# Mutating a minibinder against a Pseudoalteromonas oxidoreductase

The most distinctive residue of the site was a tryptophan in a loop of the target, an NAD(P)H-dependent oxidoreductase from Pseudoalteromonas. Nearby lay the target's first strand and several helices bearing hydrophobic side chains. All structures and outcomes here were computed, and none was measured in an assay.

Target sequence: MKIVIVAPEWGGMLPPVLHNFLLLSAYGSASGFPLGHKPALAIGISTSGGGHNPVSLLKGYSAKNSHLVWLPFHVIINNVDEFIASFAEIDKVLCSRQKSILSRLEVGLHALVIYAKQLAPIRHELTQLSIKHPFGQ

Starting design, an 83-residue minibinder: DDDWLVVAASGSDGRGGVAVTVELSDDGRSITLVFQDAPDAPDELSISRAPDDDDRPFDADRLRIDVSYDAEREALAITVSRR

Computed backbone of the complex, before any changes:
Amino acid sequence: MKIVIVAPEWGGMLPPVLHNFLLLSAYGSASGFPLGHKPALAIGISTSGGGHNPVSLLKGYSAKNSHLVWLPFHVIINNVDEFIASFAEIDKVLCSRQKSILSRLEVGLHALVIYAKQLAPIRHELTQLSIKHPFGQ
Amino acid sequence: DDDWLVVAASGSDGRGGVAVTVELSDDGRSITLVFQDAPDAPDELSISRAPDDDDRPFDADRLRIDVSYDAEREALAITVSRR
Repeated sequence: MKIVIVAPEWGGMLPPVLHNFLLLSAYGSASGFPLGHKPALAIGISTSGGGHNPVSLLKGYSAKNSHLVWLPFHVIINNVDEFIASFAEIDKVLCSRQKSILSRLEVGLHALVIYAKQLAPIRHELTQLSIKHPFGQ
Repeated sequence: DDDWLVVAASGSDGRGGVAVTVELSDDGRSITLVFQDAPDAPDELSISRAPDDDDRPFDADRLRIDVSYDAEREALAITVSRR
């Protein structure tokens, strides 16, 4: 499984509904760790100059109970209204900011595919270790 | 284990907001993230799971990213697909 999580910054925090989704992805009786040892790419969004806080919170907290594997790559889209609007022009030439963000996304998704291939054969053994301490402590 | 899971949150904070939705193509071979400037965006999740049942291993060099802009919706669409 290849996981992508897109999180806008809400008051410097994760949106509450996303935080709740990640808490519910903990160890389950029937499925073990539904996100466990599966790679994830974070995409942080801000309507202003931020967007890094939701990425940091995802990487710091969301793995505790889910045991998902955050990639070292991530994407930040700050001033998202300006970024969206920058594609409204009929001009086919992308600016350096548009190219950089799309390139970071491409690299992150490429790495996500590679991680998914490499984690698949070892996931069962890692899950057996996770069962010993399912809540990350 | 080749499945895609995409979880996109929308949100607003009184100064601005963004709606983010996930769309799956009719053939299940592409996933589109749709971004809209939405000052009153609700606290919502958009979740898509695209099964990847291709017998061939997903090759990283077969991944495509395409962008389009929908002027009527004022929306940016970023589509991720396999070759």

The binder's first strand paired with the target's through backbone hydrogen bonds, while its other strands covered the helices. Each step mutated the best design so far and was compared with it. Mutations always refer to binder residues.

## Step 1: asparagine in place of Asp3, methionine in place of Trp4, isoleucine in place of Val7, proline in place of Asp37

This variant was predicted to bind more avidly than the starting design. Asn3 added contact with target Met1, and Ile7, in the first strand, reached target Ile5 as well as Phe21. Pro37 removed a negative charge beside target Asp81 and gained Ile84, plausibly relieving repulsion. Met4 kept only target Lys2, giving up the tryptophan's hydrophobic contacts. No single mutation could be credited, and all four were carried forward.

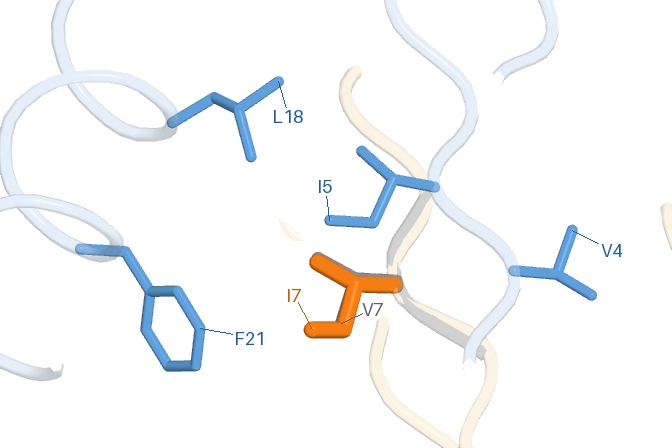
Isoleucine (orange) in place of Val7 (gray), with target Val4, Ile5, Leu18 and Phe21 (blue). In every panel, a dashed line is a polar contact in that particular model; the discussion ignores those that don't recur across predictions.

## Step 2: leucine in place of Ala9, glutamate in place of Asp43, aspartate in place of Glu44, isoleucine in place of Leu76

Modeling suggested that the binder lost much of its affinity, and it could not be placed reliably. Ala9 had fitted against target Pro15 and Leu18, Asp43 against the Trp10 region, and Leu76 against Phe83, Ile84 and Phe87. Reshaping these together may have spoiled the fit.

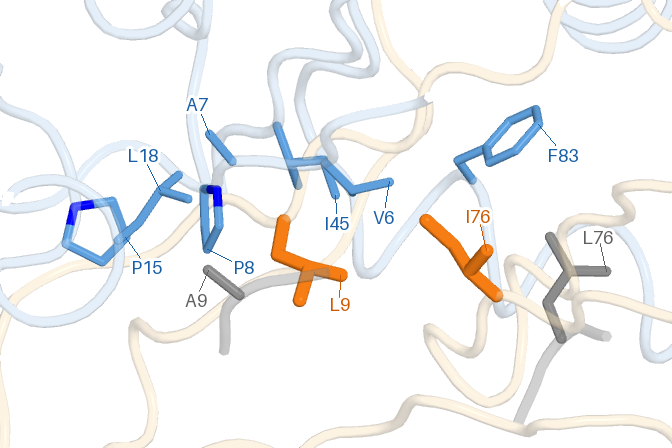
Leucine in place of Ala9 and isoleucine in place of Leu76, overlaid on the earlier pose near target Pro15, Leu18 and Phe83.

## Step 3: alanine in place of Asn3, valine in place of Phe58, glycine in place of Ala60, proline in place of Ile78

The prediction: a much worse binder. Ala3 kept its backbone bond to target Lys2 but lost Met1, and Val58 made no lasting contact. Gly60 and Pro78 let go of target His110 and Leu105, respectively. Proline lacks a backbone amide hydrogen, so it may also have disturbed the binder's sixth strand.

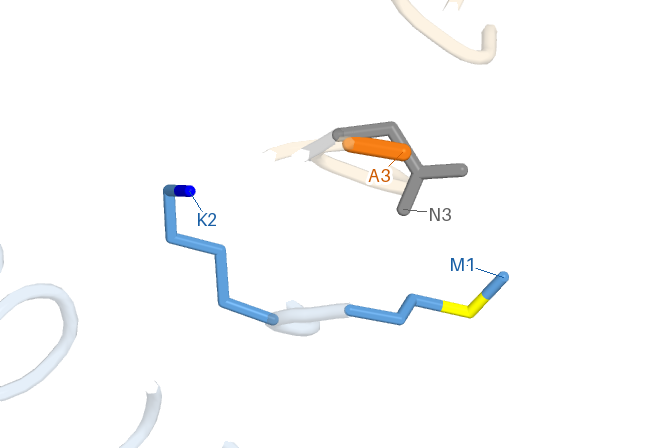
Alanine in place of Asn3, with target Met1 and Lys2.

## Step 4: glutamate in place of Asn3, alanine in place of Ser10, glycine in place of Asp43, proline in place of Leu63

These mutations greatly weakened the modeled interaction. The loop residue Asp43 had rested on target Trp10, Pro16 and Val17 and hydrogen-bonded to the Val17 backbone, whereas glycine only grazed that surface. Pro63, in the fifth strand, lost target Leu109 and His110, and Glu3 lost Met1. Stripping packing from several separate patches probably explained the drop.

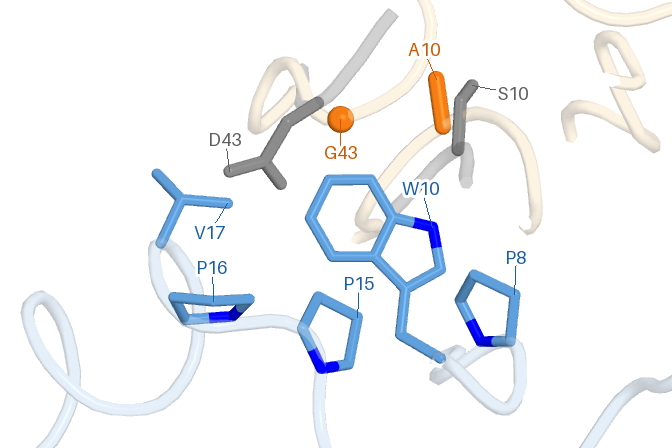
Glycine in place of Asp43 and alanine in place of Ser10, with target Pro8, Trp10, Pro16 and Val17.

## Step 5: isoleucine in place of Val6, serine in place of Gly16, aspartate in place of Gly17, tyrosine in place of Phe35

Once these mutations were made, the predicted interaction was severely undermined. Asp17 brought a negative charge close to target Asp81, a likely source of repulsion. Ile6 only brushed target Val4, on which valine had packed, while Tyr35 kept the phenylalanine's contacts with target Ile45 and Ile84.

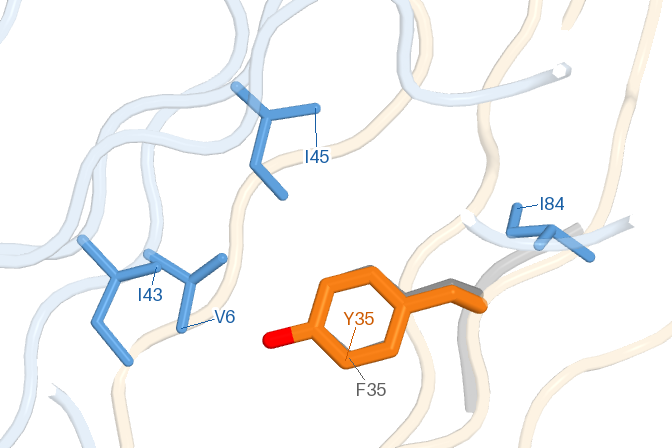
Tyrosine in place of Phe35, with target Val6, Ile43, Ile45 and Ile84.

## Step 6: phenylalanine in place of Ala8, methionine in place of Asp43, leucine in place of Ala60, isoleucine in place of Tyr69

This variant was expected to bind far less avidly than the best design so far, and had no dependable pose. Larger side chains may have crowded target Val6 and His110, where the two alanines had sat. Methionine could not supply Asp43's side-chain hydrogen bond, and isoleucine removed the ring that had covered target Ile84, Phe87 and Ala88.

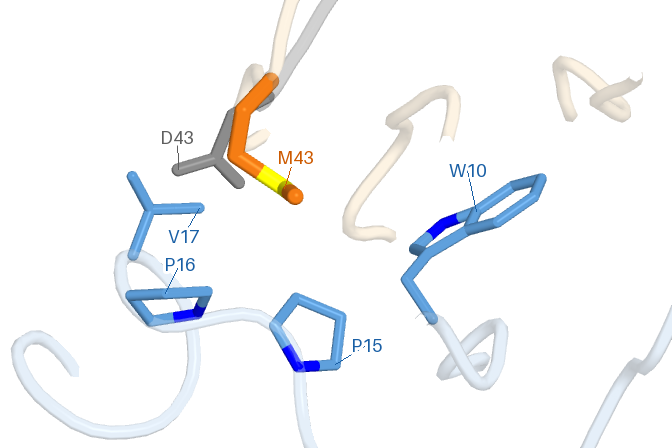
Methionine in place of Asp43, with target Trp10, Pro15, Pro16 and Val17.

## Step 7: asparagine in place of Asp2, valine in place of Leu5, leucine in place of Ala9, serine in place of Leu45

Modeling suggested a large loss of affinity. Ser45, in the fourth strand, kept target Val17 but lost Leu18 and Phe21, a hydrophobic patch poorly suited to a small polar side chain. Val5 lost target Ile3. Asn2 added a hydrogen bond to target Lys2 and Leu9 reached Ala7 and Pro8, but these gains evidently did not compensate.

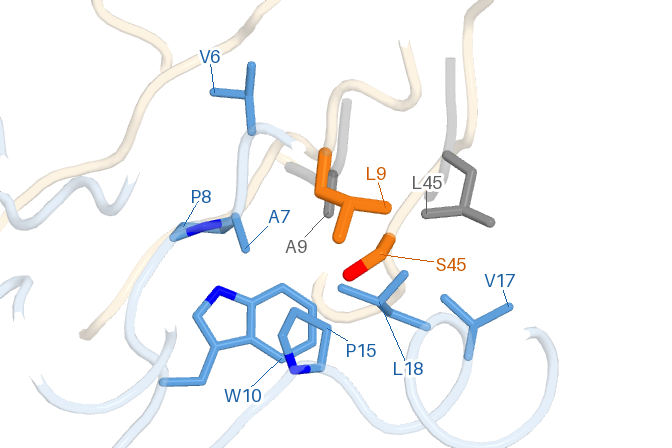
Leucine in place of Ala9 and serine in place of Leu45, with target Pro8, Pro15, Val17 and Leu18.

## Step 8: alanine in place of Leu5, alanine in place of Gly11, phenylalanine in place of Leu33, tyrosine in place of Phe35

The computed outcome: a worse binder. Ala5 preserved the strand pairing but lost target Ile3. The others all gained packing on the target: Ala11 on Pro8 and Trp10, Phe33 on Val4 and Ile43, and Tyr35 on Ile77. Touching more of the target did not necessarily mean fitting it better.

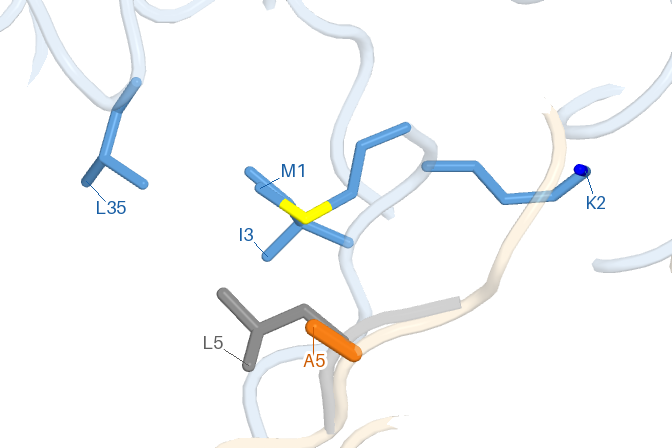
Alanine in place of Leu5, with target Met1, Lys2, Ile3 and Leu35.

## Step 9: glutamate in place of Gly11, tyrosine in place of Leu45, methionine in place of Asp59, threonine in place of Ala60

These changes sharply weakened the predicted interaction, leaving the binder's position uncertain. Gly11 had lain at the edge of target Pro8 and Trp10, Leu45 on Val17, Leu18 and Phe21, and Ala60 on His110. Each gave way to something larger, so crowding was possible, though the responsible mutation could not be identified.

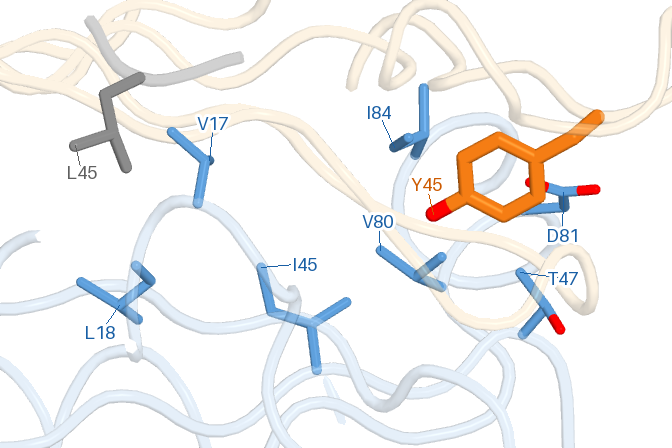
Tyrosine in place of Leu45, overlaid on the earlier pose near target Val17 and Leu18.

## Step 10: glutamate in place of Ala9, phenylalanine in place of Leu76

With this pair, the modeled interaction was badly undermined. Glu9 hydrogen-bonded to the backbone of target Leu18 but no longer packed on that residue, and put a charge among the nonpolar rings of target Pro8 and Pro15. Phe76 kept the leucine's partners. As every variant replacing Ala9 had enlarged it and fared poorly, space there may have been limited.

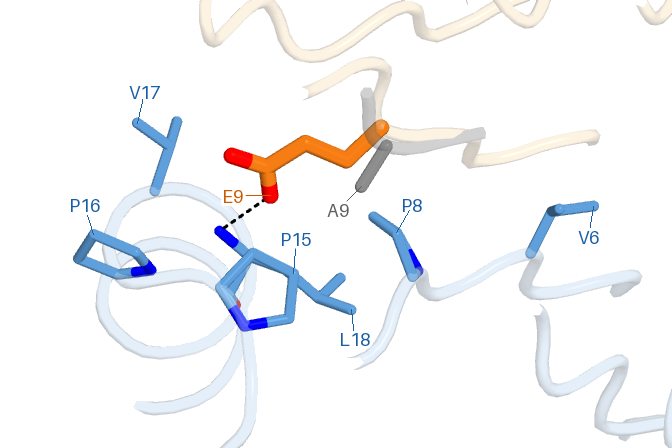
Glutamate in place of Ala9, with target Pro8, Pro15 and Leu18.

## Step 11: arginine in place of Pro37, tyrosine in place of Leu63

This variant was predicted to bind less avidly than the best design so far. Arg37, in the third strand, formed a salt bridge with target Asp81 but gave up Ile84. Tyr63 traded target His110 for Val113, and binder Ile78 lost target Leu105. The new charge pair apparently did not repay the disturbed packing.

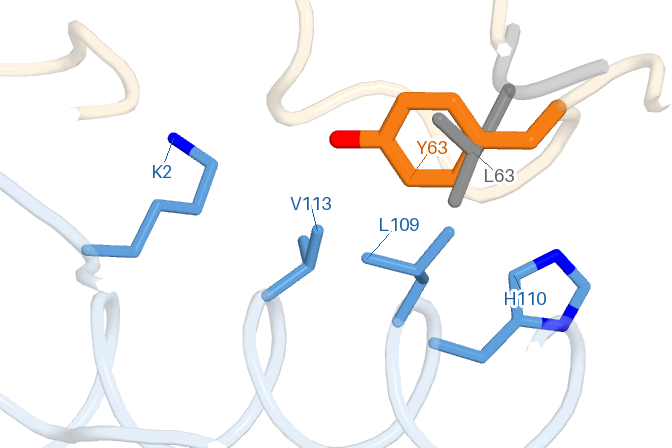
Tyrosine in place of Leu63, with target Leu109, His110 and Val113.

## Step 12: serine in place of Asp1, lysine in place of Val6, valine in place of Ser10, proline in place of Ser12

Modeling suggested that affinity fell steeply, and no convincing complex emerged. Serine could not keep Asp1's salt bridge with target Arg123, and lysine introduced a charge where valine had met target Val4. Proline may have disrupted the backbone hydrogen bond from Ser12 to target Trp10.

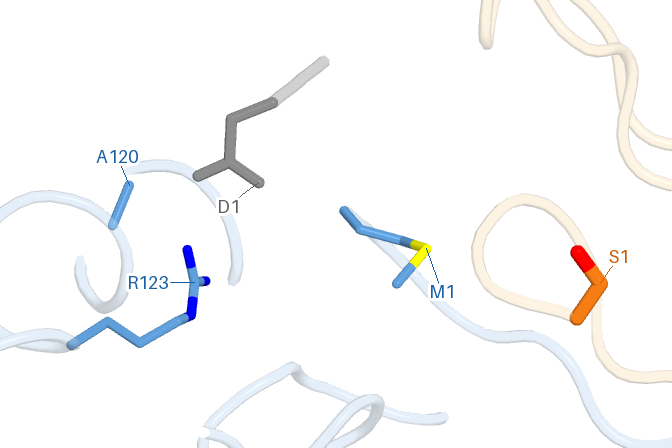
Serine in place of Asp1, overlaid on the earlier pose near target Met1 and Arg123.

## Step 13: phenylalanine in place of Leu33, methionine in place of Ile47

The prediction for this pair: a worse binder. Phe33 added target Val4 to its contact with Val6, and Met47 stayed on Phe21. Elsewhere, binder Leu5, Ile65 and Ile78 lost target Ile3, Leu109 and Leu105, respectively. The new side chains may have nudged the sheet out of position.

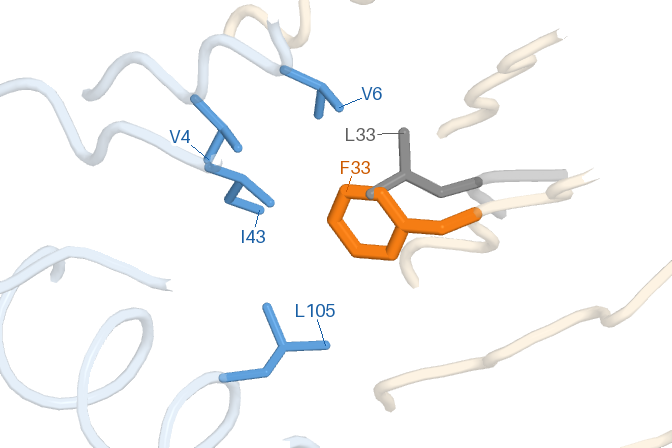
Phenylalanine in place of Leu33, with target Val4, Val6, Ile43 and Leu105.

## Step 14: tryptophan in place of Met4, serine in place of Gly11, asparagine in place of Asp43, isoleucine in place of Leu63

Together these weakened the computed interaction, although Trp4 recovered target Val4, Leu109, Leu112 and Val113. Ser11 packed on target Pro8, and Ile63 kept the leucine's partners. Asn43 held target Trp10 but lost Pro16, Val17 and the hydrogen bond, suggesting that even a close mimic of aspartate fitted this spot less well.

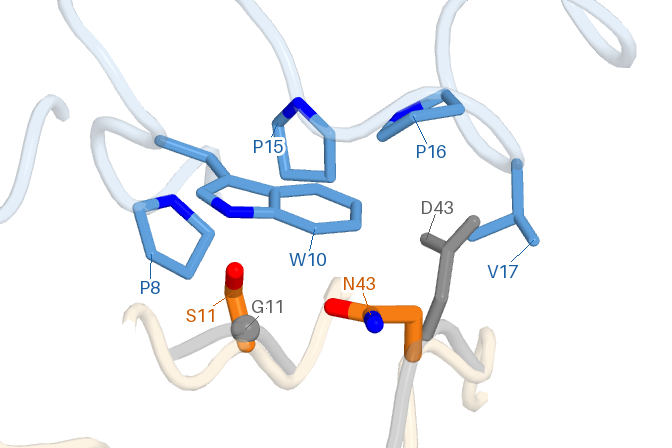
Asparagine in place of Asp43 and serine in place of Gly11, with target Pro8, Trp10, Pro16 and Val17.

## Step 15: methionine in place of Leu5, glutamate in place of Phe58, phenylalanine in place of Tyr69, tyrosine in place of Leu76

Once these were introduced, the predicted interaction was greatly impaired. Tyr76 lost target Phe83 and Phe87, resting on Ile84 and Ala85, while Phe69 and Glu58 had no stable contacts. Met5 lost target Ile3. Uncovering the target's aromatic patch was a plausible cause.

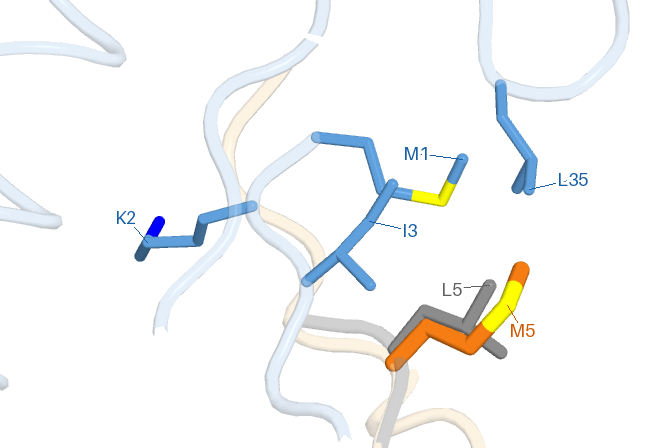
Methionine in place of Leu5, with target Met1, Lys2, Ile3 and Leu35.

## Step 16: proline in place of Asp54, tryptophan in place of Phe58

This variant was expected to bind more avidly than the best design so far. Phe58, in a loop, had only skimmed target Lys2 and Val113, whereas the larger tryptophan packed on both. Binder Asn3 also gained a hydrogen bond to target Lys2. Pro54, like the aspartate, made no lasting contact but may have stiffened the loop, so the credit could not be divided. Both were carried forward.

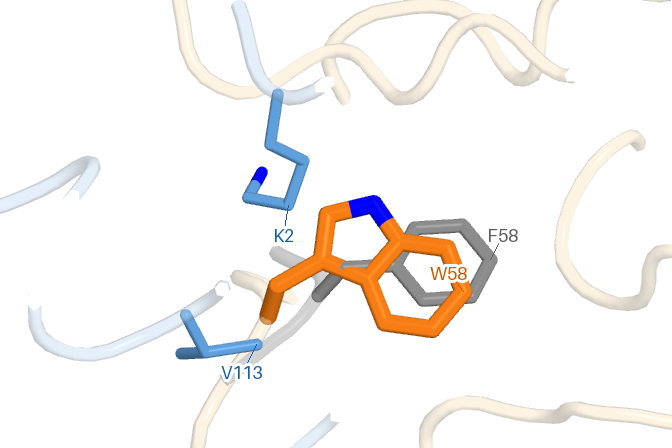
Tryptophan in place of Phe58, with target Lys2 and Val113.

## Step 17: aspartate in place of Asn3, glutamine in place of Ala8, asparagine in place of Ser12, tyrosine in place of Leu45

Modeling suggested that the binder lost affinity. Asp3 lost target Met1 and the extra bond to Lys2, Asn12 lost the bond to Trp10, and Tyr45 lost Leu18. Gln8 stayed on target Val6, but binder Asp43 no longer bonded to Val17. Several small losses probably added up.

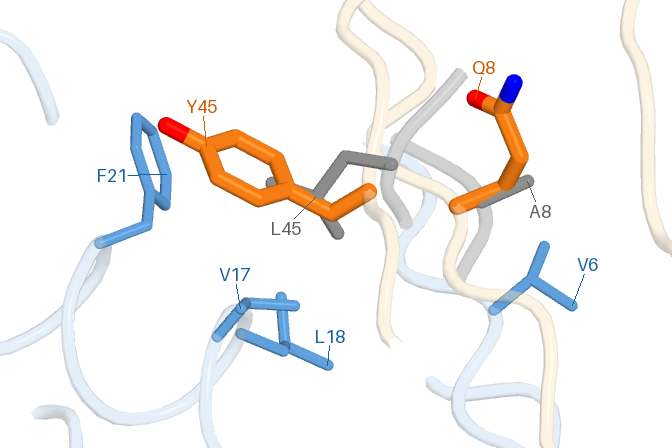
Tyrosine in place of Leu45 and glutamine in place of Ala8, with target Val6, Val17, Leu18 and Phe21.

## The best design

The best design came from step 16 and carried Asn3, Met4, Ile7, Pro37, Pro54 and Trp58. It was predicted to bind better than the start, with a confidently modeled interface.

Final sequence: DDNMLVIAASGSDGRGGVAVTVELSDDGRSITLVFQPAPDAPDELSISRAPDDPDRPWDADRLRIDVSYDAEREALAITVSRR

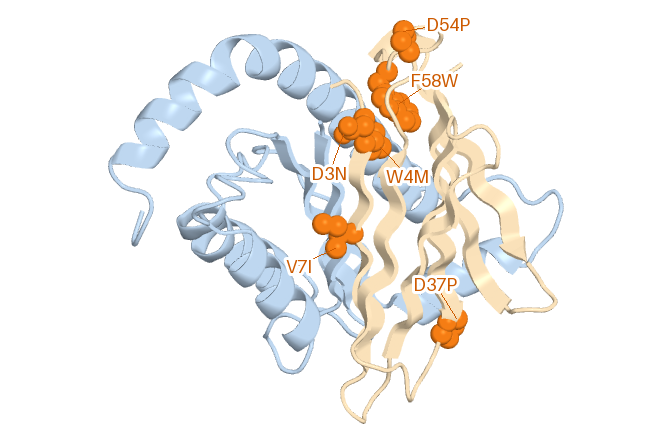
The final complex, with the target pale blue, the binder pale orange and side chains that differ from the start as orange spheres.

## What this target wants from a binder

Because mutations came in groups, preferences at single positions were inferences. The predictions favored a first strand paired with target Lys2, Val4 and Val6, carrying Leu5, Val6, Ile7 and small alanines at 8 and 9, preceded by Asn3.

They also favored close hydrophobic cover: Leu45 and Ile47 on target Phe21; Phe35, Pro37, Tyr69 and Leu76 around target Ile84; and Leu63, Ile65 and Ile78 along the target helix bearing Leu105 and Leu109. In the binder's loops, they preferred aspartate at 43, against target Trp10 and Val17, and a large aromatic at 58, against target Lys2 and Val113.

The predictions disfavored negative charge near target Asp81, proline at binder strand positions 63 and 78, added bulk at 9, 11 and 33, and small polar residues over the target's hydrophobic patches.